Side-chain swaps in a nanobody against a CpXC domain protein

The target is a CpXC domain-containing protein from Chloroflexota.

Target sequence: MQLRCTYCQTMFAIGREEKLIAIQSMNDENLQYYHAHCPKCRRANRVERLKLEHSYPNWQADLKAITDAPADDSQAGKKL

Starting nanobody, numbered sequentially along the chain: QVKLQESGGGLVQPGESLTLSCAVSVRNFYLYSMGWYRQAPGKQREMVASISLLGIIEYLDSVKGRFTVSRDNTKNTVKLQMNSLKPEDTAIYYCNASIIRDGLLENYWGQGTQVTVSS

Predicted complex (target, then binder):
Amino acid sequence: MQLRCTYCQTMFAIGREEKLIAIQSMNDENLQYYHAHCPKCRRANRVERLKLEHSYPNWQADLKAITDAPADDSQAGKKL
Amino acid sequence: QVKLQESGGGLVQPGESLTLSCAVSVRNFYLYSMGWYRQAPGKQREMVASISLLGIIEYLDSVKGRFTVSRDNTKNTVKLQMNSLKPEDTAIYYCNASIIRDGLLENYWGQGTQVTVSS
Repeated sequence: MQLRCTYCQTMFAIGREEKLIAIQSMNDENLQYYHAHCPKCRRANRVERLKLEHSYPNWQADLKAITDAPADDSQAGKKL
Repeated sequence: QVKLQESGGGLVQPGESLTLSCAVSVRNFYLYSMGWYRQAPGKQREMVASISLLGIIEYLDSVKGRFTVSRDNTKNTVKLQMNSLKPEDTAIYYCNASIIRDGLLENYWGQGTQVTVSS
């Protein structure tokens, strides 16, 4: 998802990994917003949780997979 | 606090194998992207292998097909299997953990483990 910094107008992106980390942090802190820092001026830009979630439809499945994931070779029938 | 400890380095002959391990002490290890870097004397540190929190893996071209990175989120460990070792692989190998927190990239490094491939 793309943001325009409200201070210096620099355009920057929030990637999928950052979105998952942000959502988990907001879960842990019971927050509904995230502060994305502009890469140029370093000022915080507020992003609503719902906007992050809407920009990443699969976030719940991916977050569950990384918390439940085994070692990187899981399909080869690694018998426990 | 994030603590990383590498192990498994040593002296080997060309063509032999080593397995490096990195033990990571941190909460929510599954949110970290992990990597192996190396530095030979007089050279800049270079990325050897990385594995993201989403399981996306990248390798340095010169190690593709010989090295395999893996992570275990239940044991908070990252491993680098190094096969067909060459004298050019001689370096100090470092474990790295990275995370984007509040839009800021944080990097954490281990102390390194020496790998020496005799010529």

All structures and binding changes described here come from computational prediction, not from laboratory measurement.

The first candidate, Tyr30→Thr in the nanobody's CDR1, is predicted to destabilize the complex. Tyr30 rests against the target's helical residues Ile66 and Thr67, whereas the shorter threonine reaches only Ile66. The binder's Leu31 also loses target Ile21, and its Leu54 loses target Arg16, suggesting that the ring helps seat its neighbors. The starting design remains the template, the best design so far, on which each swap is made.

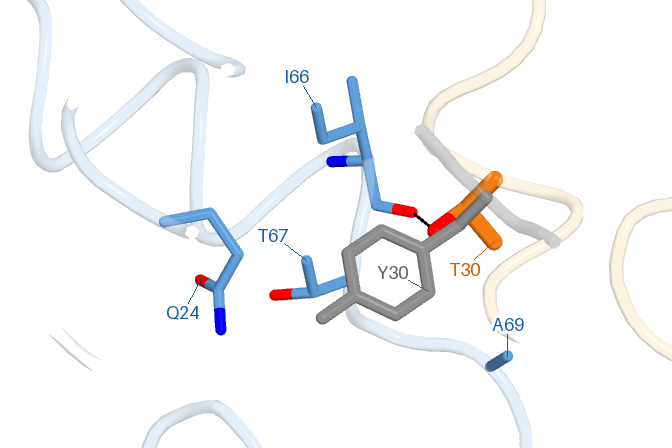
Tyr30→Thr beside target Gln24, Ile66 and Thr67, with the old side chain in gray, the new one in orange and target residues in blue. Dashes in these pictures mark polar contacts in a single prediction; the discussion ignores those that don't recur across predictions.

Ser52→Arg, in CDR2, is predicted to stabilize the complex. Serine hydrogen-bonds to target Glu17; arginine lies against that glutamate and forms a salt bridge, a pairing of opposite charges that plausibly explains the gain. In CDR3, the binder's Asp102 also gains contacts with target Tyr34 and His37. Arg52 enters the template.

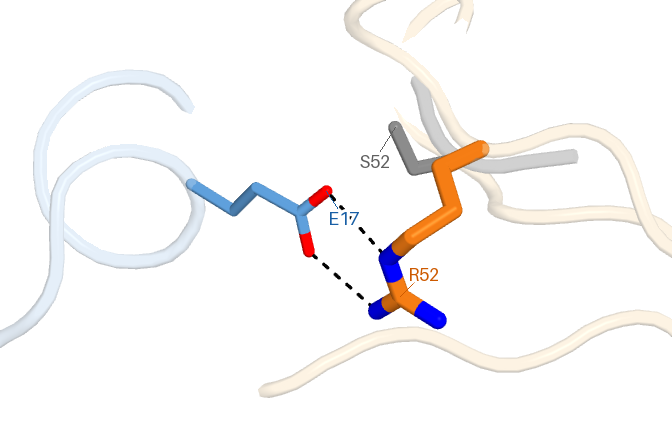
Ser52→Arg with target Glu17.

Tyr30→Gly + Arg101→Glu is predicted to destabilize the complex severely. Glycine removes the ring that covered target Ile66 and Thr67, while glutamate reverses the charge of a CDR3 residue that only grazed target Ser25 and Tyr34. No reliable binding arrangement emerges, so the new contacts cannot be read, and either swap could be responsible.

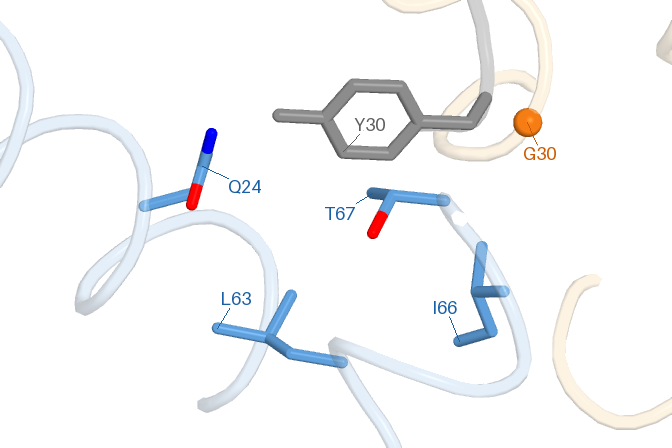
Tyr30→Gly near target Gln24, Leu63, Ile66 and Thr67.

With Gly55→Arg + Asp102→Tyr, predicted stability is essentially unchanged. Gly55 has no lasting contact, and arginine merely brushes the target's C-terminal tail. Tyr102 retains backbone hydrogen bonding to target Tyr34 and His37, but packs against Tyr34 and His35 where aspartate packed against His37. Elsewhere, binder Leu53 gains target Ile66 and binder Asp72 loses target Ala71. These exchanges may balance out, and neither swap is kept.

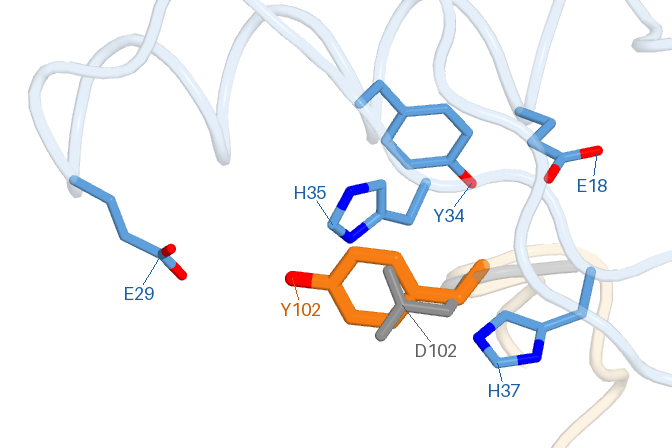
Asp102→Tyr among target Tyr34, His35 and His37.

A large destabilization is predicted for Leu54→Val. This CDR2 leucine fits among target Arg16, Glu17, Leu20 and Asp62, where it can meet both a hydrophobic side chain and the carbon stems of charged ones. Valine, one carbon shorter, retains only Glu17. Hydrophobicity without sufficient reach appears inadequate here, and leucine stays.

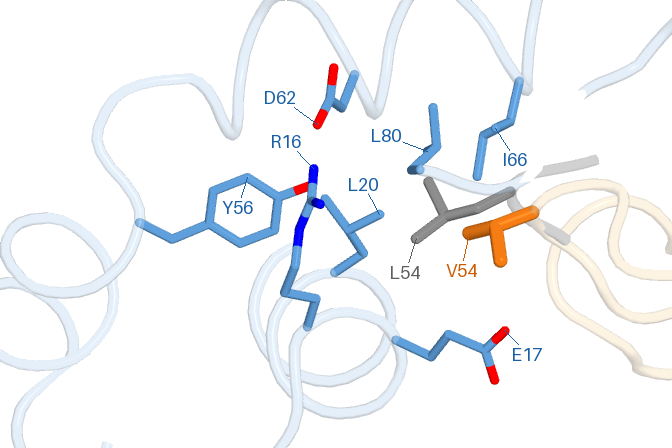
Leu54→Val near target Arg16, Glu17, Leu20 and Asp62.

Tyr30→Leu is predicted to destabilize the complex strongly. Leucine still touches target Ile66 and Thr67, so its own contacts do not explain the loss. Farther away, binder Leu54 loses target Glu17, and binder Asp102 loses its backbone-to-backbone hydrogen bond with target His37. A branched side chain may support the interface less well than a flat ring. The template keeps Tyr30.

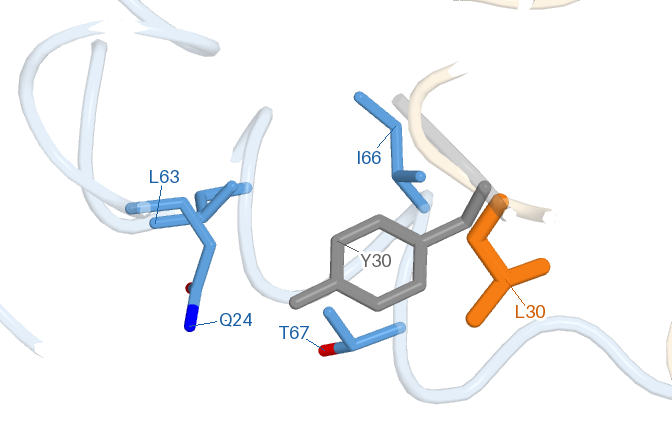
Tyr30→Leu beside target Gln24, Leu63, Ile66 and Thr67.

For Leu54→Glu, the prediction is a sharply destabilized complex. The model finds no dependable placement for the binder, leaving the cause to inference. Glutamate would replace leucine's nonpolar contact with target Leu20 and bring a negative charge close to target Glu17 and Asp62, a cost that nearby Arg16 may not offset. The swap is discarded.

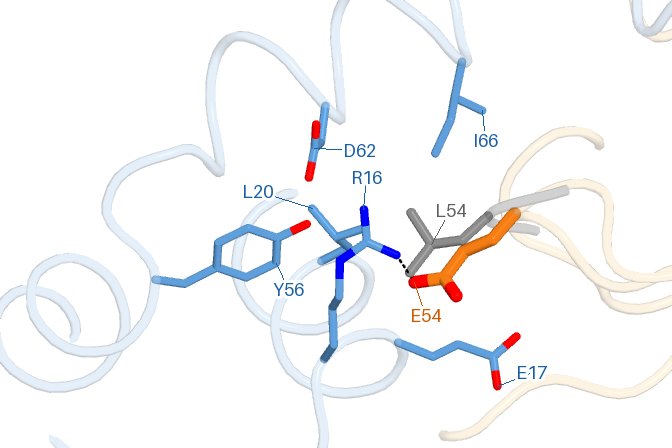
Leu54→Glu among target Arg16, Glu17, Leu20 and Asp62.

The candidate Tyr30→Phe is predicted to stabilize the complex. Phenylalanine preserves the packing against target Ile66 and Thr67 and adds Gln24, although binder Asp102 loses its backbone-to-backbone bond with target His37. Taken with the threonine and leucine results, this suggests that the site favors an aromatic ring and fits it better without the hydroxyl. Phe30 is carried forward.

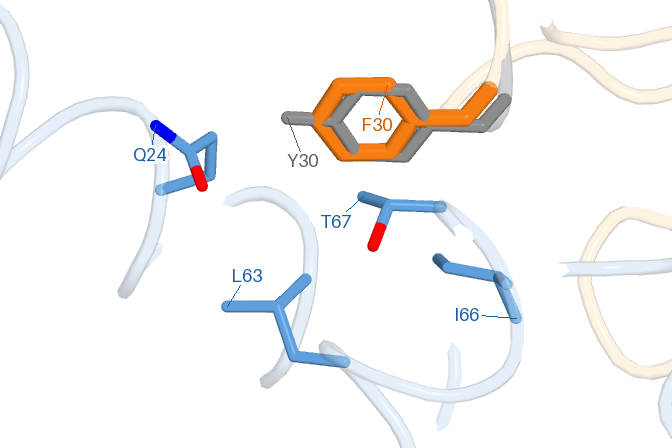
Tyr30→Phe with target Gln24, Leu63, Ile66 and Thr67.

Arg52→Ser + Ile100→Arg brings a large predicted destabilization. The salt bridge to target Glu17 disappears, and serine finds no stable partner. In CDR3, Ile100 had packed against target Glu18, but arginine only skims Gln24 and Asp28. The binder shifts position, and its Asp102 and Gly103 lose their backbone hydrogen bonds to target Tyr34. Losing Arg52 probably contributes, given its earlier benefit, but the effect of Arg100 is not isolated. The template is unchanged.

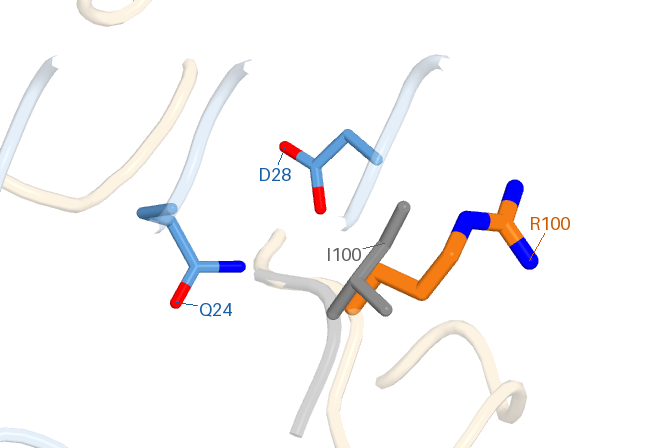
Ile100→Arg near target Gln24 and Asp28, with the old binder superimposed on the new pose.

On its own, Gly55→Arg is predicted to leave the complex about as stable as before. Where glycine made no consistent contact, arginine makes only glancing ones with target Ala69 and Pro70. It seems to lie at the rim of the interface, with room for a long side chain but little to grip. Gly55 is retained.

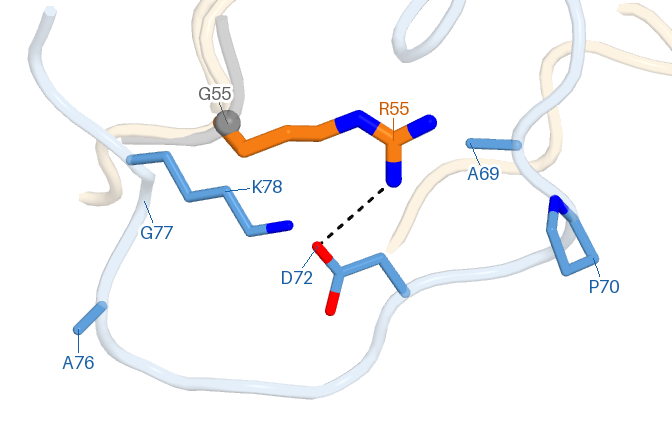
Gly55→Arg beside target Ala69, Pro70 and Asp72.

Leu31→Ile + Gly55→Phe is predicted to destabilize the complex markedly. Isoleucine in CDR1 touches target Ile21 and Gln24 just as leucine did. Phenylalanine adds packing against target Ala65 and Ile66, and binder Leu54 gains contact with target Asp62. These contacts do not account for the loss. Altered branching at position 31 or crowding at position 55 could be involved, and neither swap is adopted.

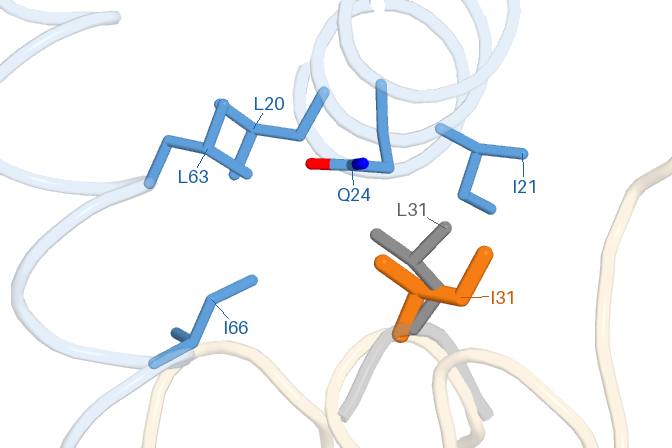
Leu31→Ile among target Leu20, Ile21, Gln24 and Ile66.

Asp102→His is predicted to make the complex more stable. Aspartate already hydrogen-bonds through the backbone to target Tyr34 and His37 and packs against His37. Histidine keeps bonds to both, packs against Tyr34 and His35 instead, and adds a hydrogen bond to the His35 backbone, while binder Gly103 loses its bond to Tyr34. The earlier Tyr102 packed similarly without that His35 bond, so a compact ring able to hydrogen-bond may especially suit this target strand. His102 joins the template.

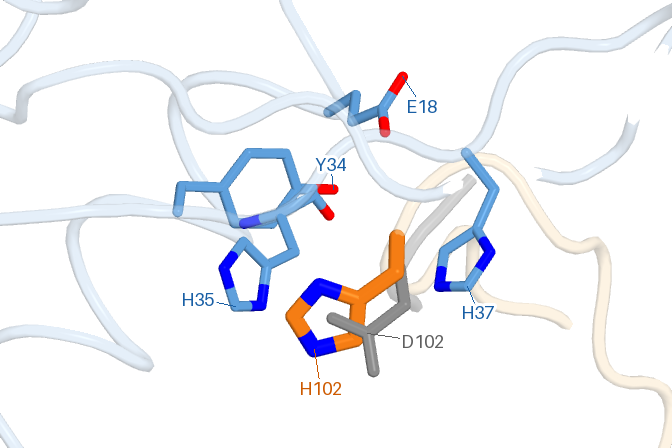
Asp102→His with target Glu18, Tyr34, His35 and His37.

Together, Ile56→Asp + Leu104→Phe are predicted to stabilize the complex. In CDR2, Ile56 only grazes target Leu80, and aspartate has no regular partner. In CDR3, Leu104 makes no steady contact in this template, whereas phenylalanine lies against target His37 and Arg42, flat groups well suited to an aromatic neighbor. Binder Leu54 loses target Glu17. The new packing is a plausible source of the gain, but neither swap is tested alone, and both pass into the template.

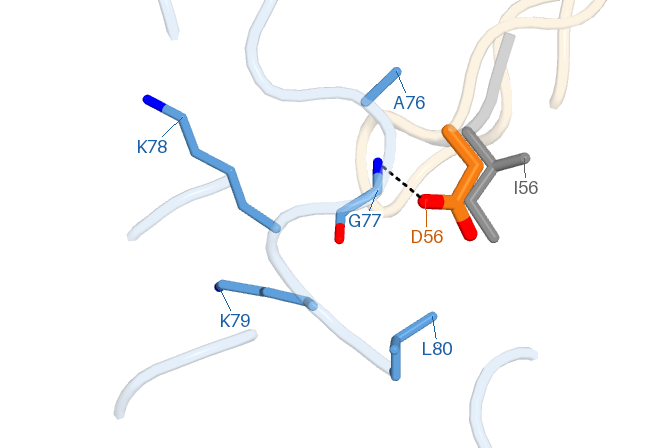
Ile56→Asp near target Lys78, Lys79 and Leu80.

Arg27→Phe, in CDR1, has no appreciable effect on the predicted stability of the complex. Arginine packs against target Asp28 and forms a salt bridge with it; phenylalanine keeps only the packing. This charge pair seems to contribute little, perhaps because water competes for it. The template retains Arg27.

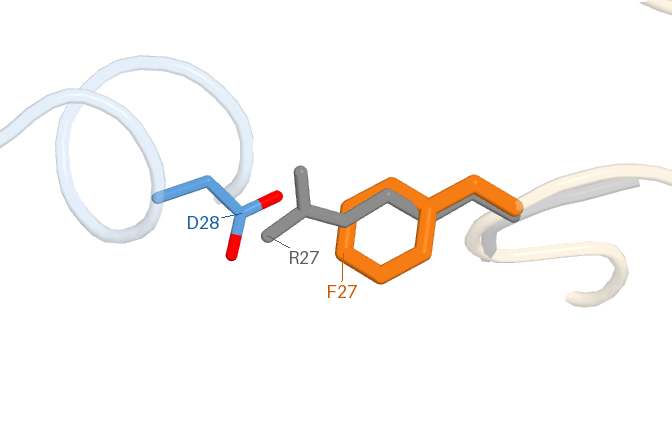
Arg27→Phe beside target Asp28.

Leu53→Phe is predicted to destabilize the complex substantially. This CDR2 leucine packs against target Glu17, and the larger ring also reaches Leu20, Ile21 and Ile66. However, binder Leu54 loses target Asp62, and the framework residues Asp72 and Asn73 lose, respectively, packing with target Pro70 and a backbone hydrogen bond with target Ala69. The ring may wedge the surfaces apart, so that local contacts come at the expense of overall fit. Leu53 stays.

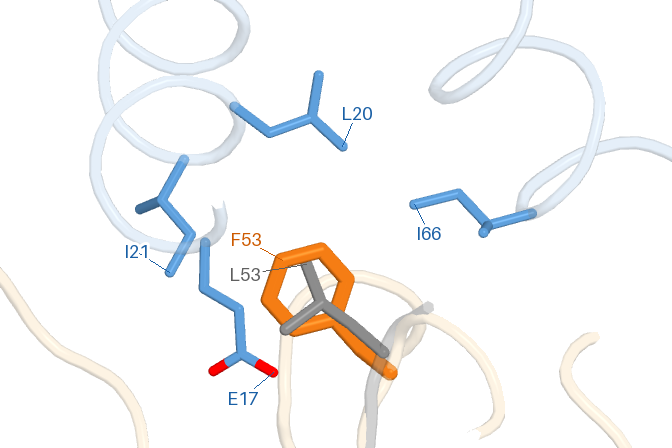
Leu53→Phe among target Glu17, Leu20, Ile21 and Ile66.

Ile57→Leu is predicted neither to stabilize nor to destabilize the complex noticeably. Isoleucine makes only marginal contact with target Ser74, and leucine has no persistent contact, as might be expected of a CDR2 position outside the main interface. The swap is not kept.

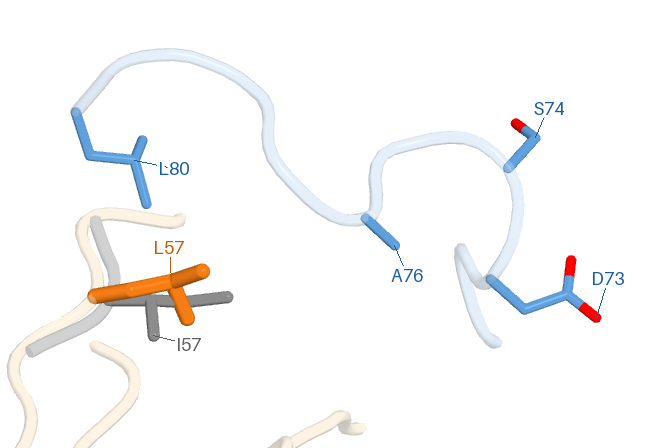
Ile57→Leu near target Asp73, Ser74, Ala76 and Leu80.

The best design overall carries Tyr30→Phe + Ser52→Arg + Ile56→Asp + Asp102→His + Leu104→Phe. Its interface is modelled with confidence, and its complex is predicted to be far more stable than the starting one.

Final nanobody: QVKLQESGGGLVQPGESLTLSCAVSVRNFFLYSMGWYRQAPGKQREMVASIRLLGDIEYLDSVKGRFTVSRDNTKNTVKLQMNSLKPEDTAIYYCNASIIRHGFLENYWGQGTQVTVSS

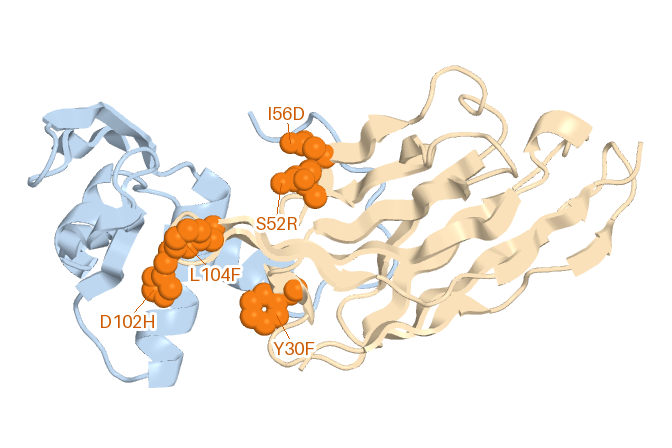
The whole final complex, with the target in pale blue, the binder in pale orange and side chains that differ from the start as orange spheres.

Against the target's helices, the predictions favor an aromatic ring at binder position 30, preferably phenylalanine, covering Gln24, Ile66 and Thr67. They favor arginine at 52 to pair with target Glu17, and leucines at 53 and 54, the latter filling the space by target Arg16, Leu20 and Asp62. Along the target's strands, they favor histidine at 102 for packing and hydrogen bonding with Tyr34, His35 and His37. Phenylalanine at 104 meets target His37 and Arg42, though its benefit is seen only together with Asp56.

Supporting contacts come from binder Leu31 and Ile99 on target Ile21, binder Ile100 on target Glu18, and framework positions 72 to 74 along the target's Asp68 to Ala71. Phenylalanine at 27, arginine at 55 and leucine at 57 make little predicted difference. The predictions argue against nonaromatic residues at 30, a shorter or acidic residue at 54 and a bulky ring at 53: on this surface, additional contacts appear to help only when the surrounding fit is largely preserved.